The binder, a nanobody, covered a patch of loops, strands and helix on dihydrofolate reductase from Francisella tularensis, where lysines lay among aromatic side chains. All structures and outcomes here were computed, and none was checked by experiment.

Target sequence: DLKNLKKITENKYIVICRKTFESIGRPLPNRKNIILTRNKEYKQDKCLIINSNQDILNYAESKPHYEIFIIARAQIYKEYLKYADRVYIT

Starting binder: EVQLQASGGGLVQPGGSLRLSCAASGITFSDYNVSWYRQAPGKQREVVATIFVGGDTKYQDSVEGRFTISRDMAKNTVYLQMNSLKPEDTAVYFCNADGLYGSPPEYWGQGTQVTVSS

Here is the predicted structure of the unmutated complex.
């Protein structure tokens, strides 16, 4: 649930699909919120916007010490397994 | 204005030690992941050590056991203690602070040269 997600990802980097982000309603505090959307014009205050899975890989390679969590729905989580240390299914 | 001031580099013989310092103004390091990167001539910049907001640390394999990253919250300063230095550690070393909020959240210090040579 959201409480466990907040504890597990505190002070980490999270990548979250746009629709899931909008369901939460605001950036989660005390962590880097990275929103994945193919809409290059999407903007969200206090968040980093990434437009493709390759951008996730490039970002992760630039930060090899950082733990990056992908917040994904069950039906798409397999697409993200190779990009992150952990995939958290909501 | 945010400034990261890196210092402590120099010329040292193989097997020697140096301690690098990165002092910050304009931010409080307790809110940032802080890393030391290095760049040797003709090579890409690479991360050497990171201290996370919660205090955990990670190191590049080639320096683990020889380098120690630490922080002093009272002085708002992060250190890299470099022991058992080798010629391959020769590089310009940069400190980096990466915040958990905001865009752009990342700050870089000026480099400090470390040269390990006989």

Numbering runs sequentially along each chain, not by an antibody scheme. At the start, the binder's CDR1 and CDR2 loops met target H65 and Y66. In CDR3, D98 paired with target K32 and K63, and E106 also paired with K63. Each design was built on the best so far, the incumbent.

With G to A at position 54, L to F at position 100 and P to F at position 105, the binder was predicted to hold the target more firmly, and became the incumbent. In CDR3, L100 had rested against target N30 and R31, whereas F100 spread across N11, K12, Y13, R31 and K32. Binder P104 also settled against target L48, though binder D98 lost its salt bridge to K63. Neither A54 nor F105 made steady contact, so the broad ring at 100 was the likeliest contributor, although it was not tested alone.

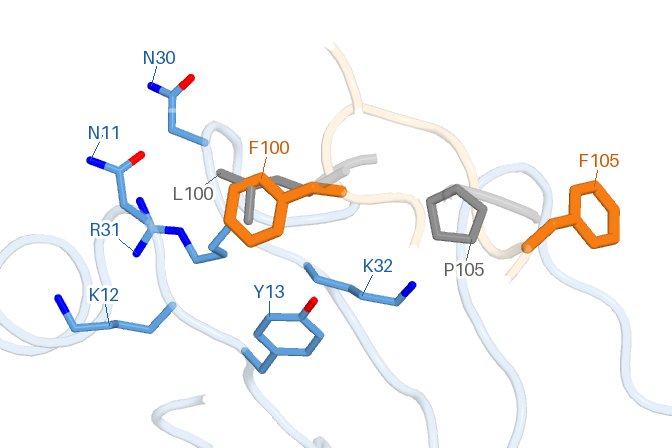
L to F at position 100 and P to F at position 105 near target Y13, R31 and K32, with old side chains gray, new ones orange and the target blue. Each close-up shows one of several predicted models, with close polar atoms joined by dashes; some don't hold up in repeat predictions, and the text doesn't count them.

In the design with Y to F at position 59, G to I at position 99 and G to N at position 102, predicted binding was weaker than in the incumbent. Binder positions 59 and 102 stayed marginal, and 99 kept its backbone hydrogen bond to target K32. However, hydrogen bonds from binder N33 to target Y13 and from binder D98 to target Y59 disappeared.

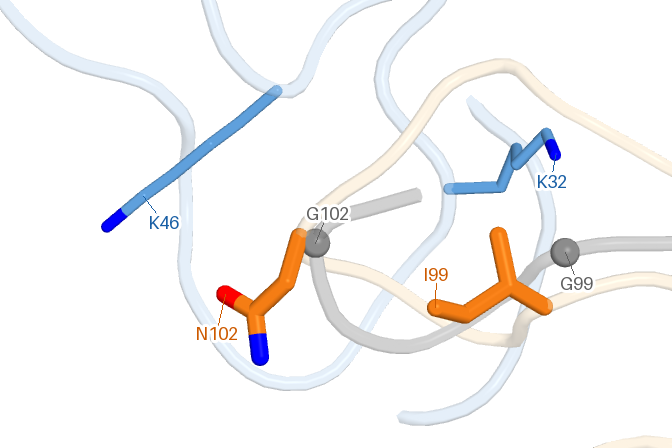
G to I at position 99 and G to N at position 102, with target K32 and K46.

G to N at position 99 with G to F at position 102 was a predicted loss for binding. The new side chains added no contact, and the same two hydrogen bonds vanished. Glycine allows backbone shapes that other residues resist, so replacing this pair may have strained CDR3.

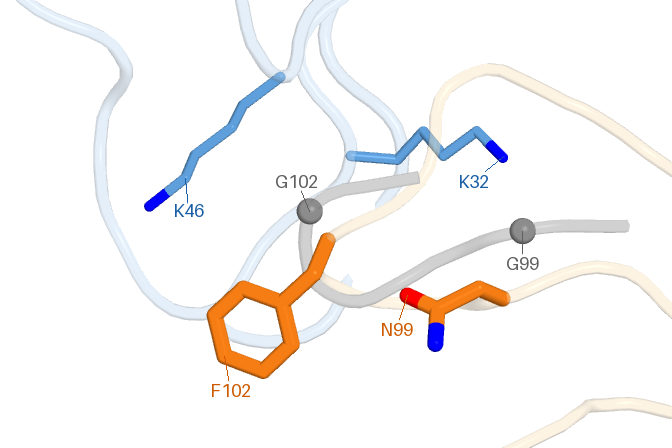
G to N at position 99 and G to F at position 102, with target K32 and K46.

In terms of predicted binding, N to K at position 33, S to R at position 35 and K to R at position 58 made the design far inferior to the incumbent. No reliable pose emerged. In CDR1, N33 had bonded to target Y13 and leaned on Y66, and long, positive side chains may have fitted poorly so near the target's lysines.

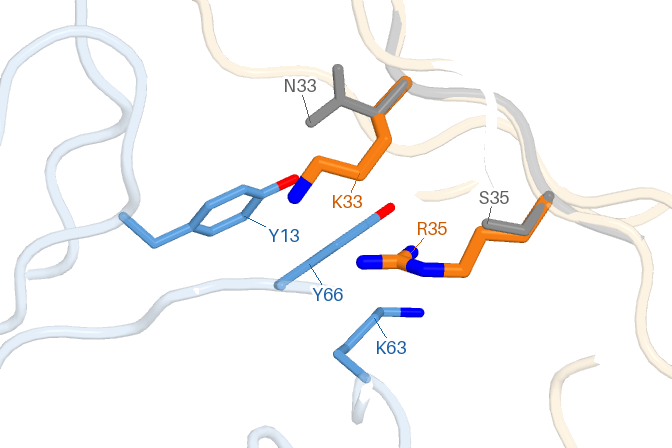
N to K at position 33 and S to R at position 35, laid onto the incumbent's pose beside target Y13, K63 and Y66.

According to the prediction, the design with N to S at position 33, T to S at position 50 and F to G at position 52 bound far worse, and its placement was uncertain. All three side chains shrank, probably stripping away the surface that had cradled target H65 and Y66.

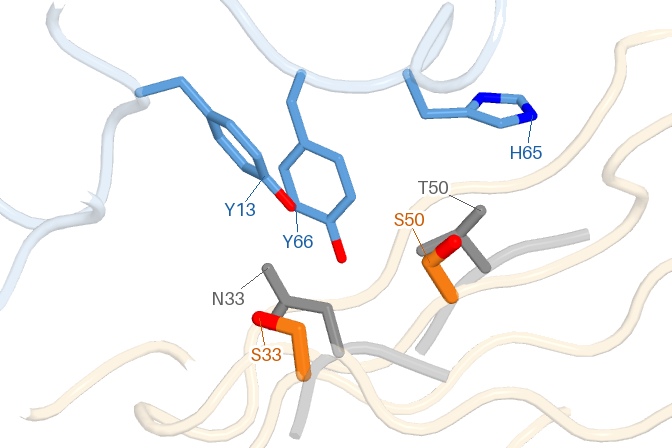
N to S at position 33 and T to S at position 50, with target Y13, H65 and Y66.

Consider T to Q at position 50 with D to T at position 98. Computed affinity fell sharply, leaving no trustworthy pose. Binder D98 had bonded to target Y13 and Y59 and paired with K32. Threonine lacked the charge for that pairing, while the longer glutamine may have disturbed the hydrogen bond to target H65.

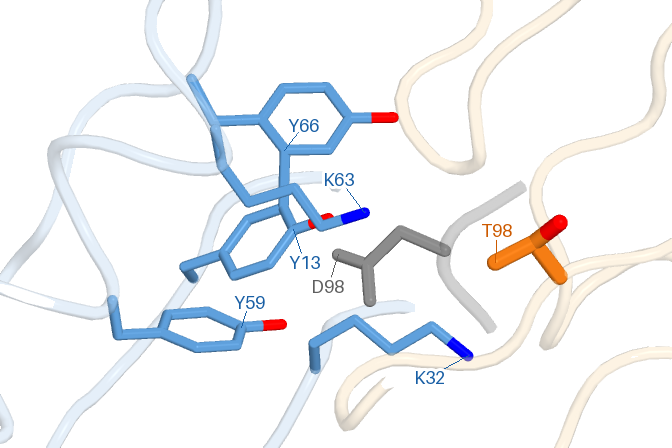
D to T at position 98, with target Y13, K32 and Y59.

With N to S at position 96 and E to L at position 106, the binder was predicted to hold the target far less firmly, and could not be placed with confidence. Binder N96 had only grazed the target, so losing the salt bridge from E106 to target K63 was the more plausible cause.

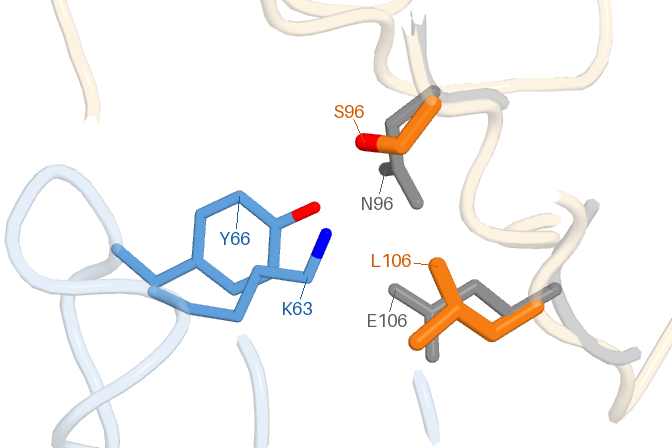
N to S at position 96 and E to L at position 106, with target K63 and Y66.

In the design with D to A at position 98 and Y to E at position 101, modelled binding was weaker and the pose unresolved. Binder Y101 had made only faint contact, but alanine removed the carboxylate that engaged target Y13 and K32. A new acid three residues along apparently could not substitute.

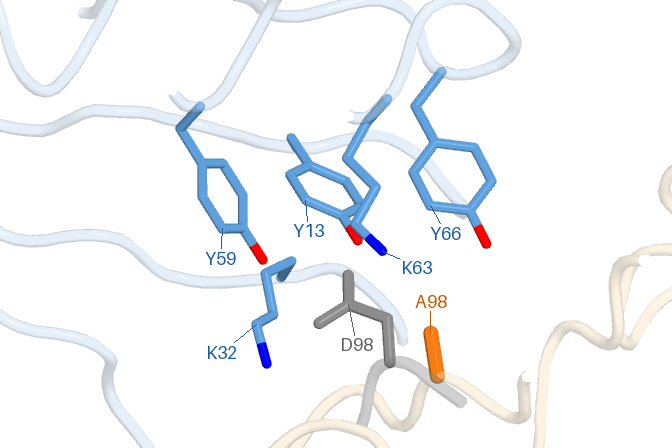
D to A at position 98, with target Y13, K32 and Y59.

G to S at position 102 with P to D at position 104 was about neutral for predicted binding, so the incumbent stayed. Position 104 loosened its contact with target L48, but binder F105 moved against target L48 and Y59, and binder N96 bonded to target K63. These shifts may have cancelled out.

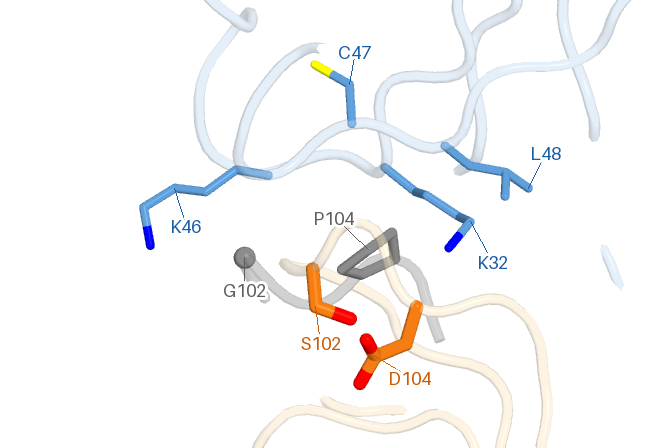
G to S at position 102 and P to D at position 104, with target K32, K46 and L48.

For predicted binding, T to W at position 50 and F to M at position 52 made the design superior to the incumbent, and both were kept. In CDR2, T50 had hydrogen-bonded to target H65, whereas W50 lay against both H65 and Y66. M52 retained only the Y66 contact of the old phenylalanine. Binder S35 gained hydrogen bonds to both target rings, although binder Y37 and K58 lost theirs to the target backbone. A large ring with a flexible neighbour seemed to suit this aromatic pair. Farther off, binder Y101 reached target P27.

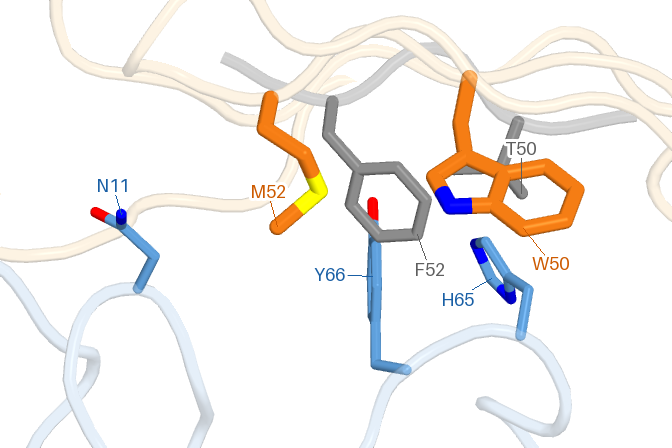
T to W at position 50 and F to M at position 52, with target H65 and Y66.

According to the prediction, the design with G to T at position 102 and F to D at position 105 bound better, and it became the incumbent. Position 102 still only brushed target K46, and 105 still had no steady partner, so their own contacts did not explain the gain. The backbone of binder P104 acquired a hydrogen bond to target K32, suggesting that the loop had resettled.

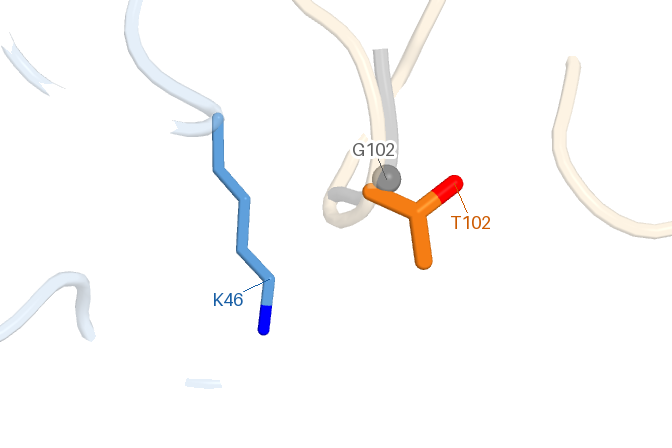
G to T at position 102, with target K46.

Consider N to D at position 33, Y to W at position 101 and P to M at position 104. Expected affinity dropped steeply, with no dependable pose. By now binder Y101 lay across target P27, L28, P29 and K46, and binder P104 against target K46, C47 and L48. Bulkier residues may have upset both fits, while the acid at 33 may have altered the bond to target Y13.

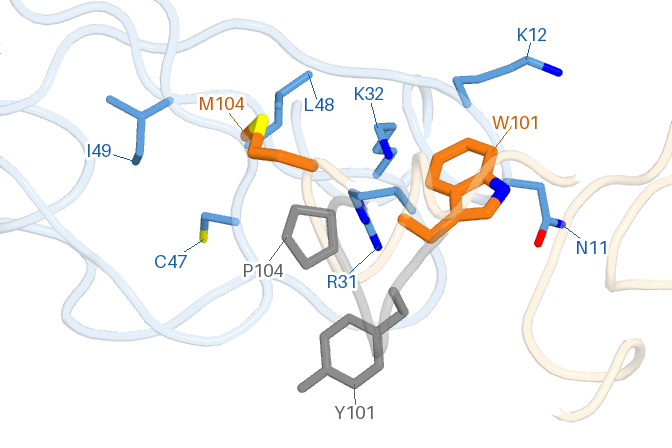
Y to W at position 101 and P to M at position 104, laid onto the incumbent's pose beside target R31, K32 and L48.

With M to L at position 52 and T to D at position 102, the modelled binder held the target far less firmly. Leucine kept the contact with target Y66, and D102 even formed a salt bridge to target K46. Yet binder Y101 slid from target P27 and L28 to N30, which binder F100 no longer touched. The new charge pair may have cost more in packing than it returned.

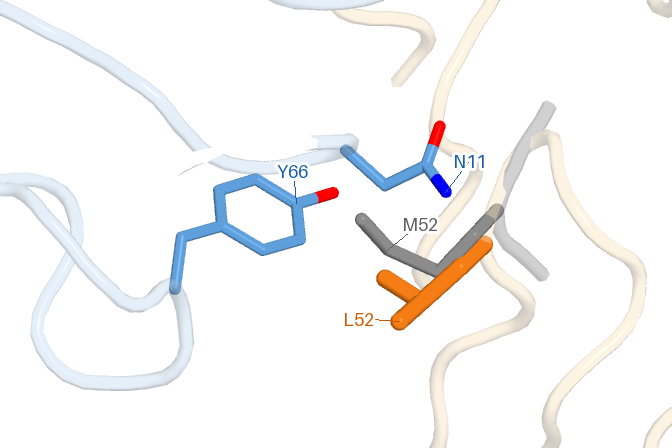
M to L at position 52, with target N11 and Y66.

In the design with D to P at position 98 and S to K at position 103, computed binding was far weaker, and no pose was convincing. Proline removed the acid facing target K32 and may have distorted the loop. Lysine added positive charge where serine had skimmed target K32 and K46.

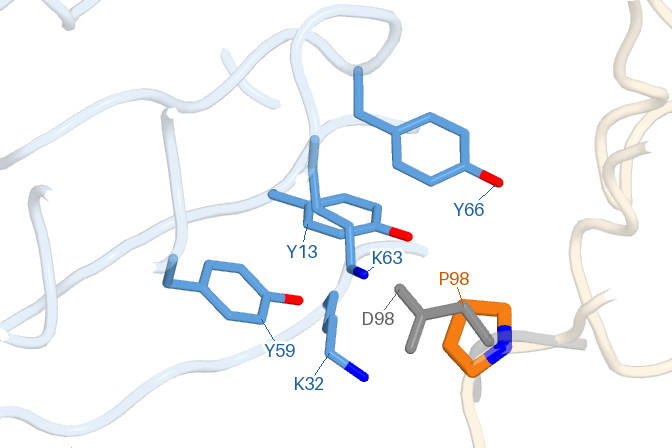
D to P at position 98, laid onto the incumbent's pose beside target Y13 and K32.

S to D at position 35 with Y to L at position 101 was a loss for predicted binding. D35 kept both hydrogen bonds to target H65 and Y66 and added packing. L101, however, met only target N30 instead of P27, L28, P29 and K46, pointing to the missing tyrosine as the likely cause.

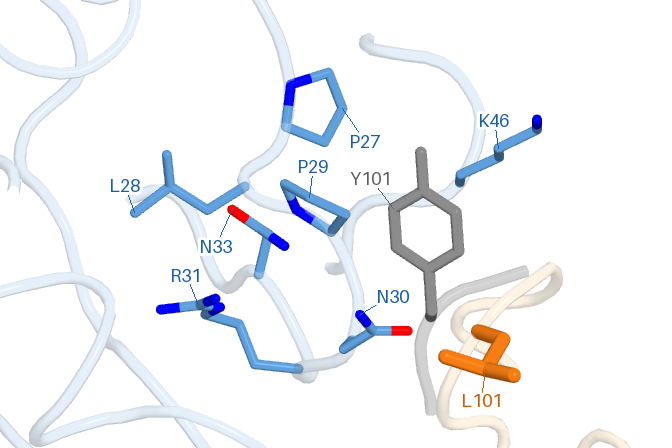
Y to L at position 101, with target P27, P29, N30 and K46.

In terms of expected binding, D to G at position 98, Y to D at position 101 and T to Y at position 102 left the design far inferior, with no credible pose. It gave up both the acid at target K32 and the ring at target P27 to P29, probably too much to lose together.

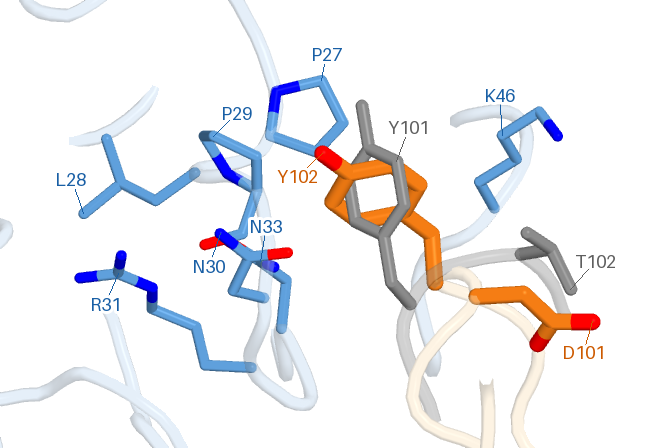
Y to D at position 101 and T to Y at position 102, with target P27, P29 and K46.

The best design combined W50, M52, A54, F100, T102 and D105. It had a confidently modelled interface and was predicted to bind far better than the start.

Final binder: EVQLQASGGGLVQPGGSLRLSCAASGITFSDYNVSWYRQAPGKQREVVAWIMVAGDTKYQDSVEGRFTISRDMAKNTVYLQMNSLKPEDTAVYFCNADGFYTSPDEYWGQGTQVTVSS

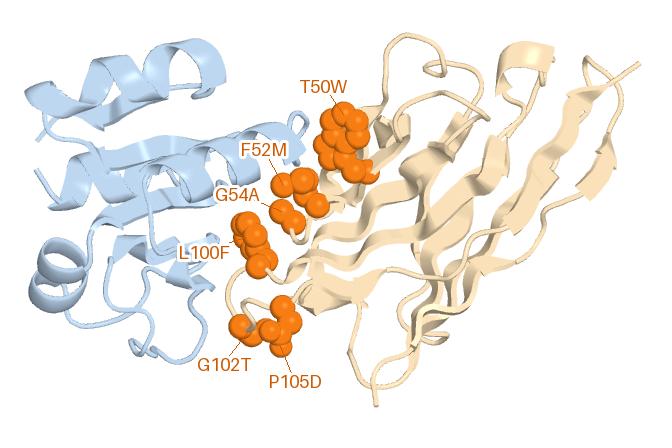
The final complex, with the target pale blue, the binder pale orange and the replaced side chains as orange spheres.

The predictions favored aromatic cover at three places: binder W50, beside M52, on target H65 and Y66; binder F100 across target N11 to Y13 and N30 to K32; and binder Y101 on target P27 to P29. They also favored acids at binder 98 and 106, facing target K32 and K63, and small hydrogen-bonding residues at binder 33 and 35. Glycine at 99 and proline at 104 remained in the best CDR3, though the proline was once replaced without net cost. The changes to avoid were removing either acid, shrinking the residues around target H65 and Y66, adding positive charge near the target's lysines, and displacing binder Y101, even for a salt bridge. Because replacements always came in groups, each single-position preference remained an inference.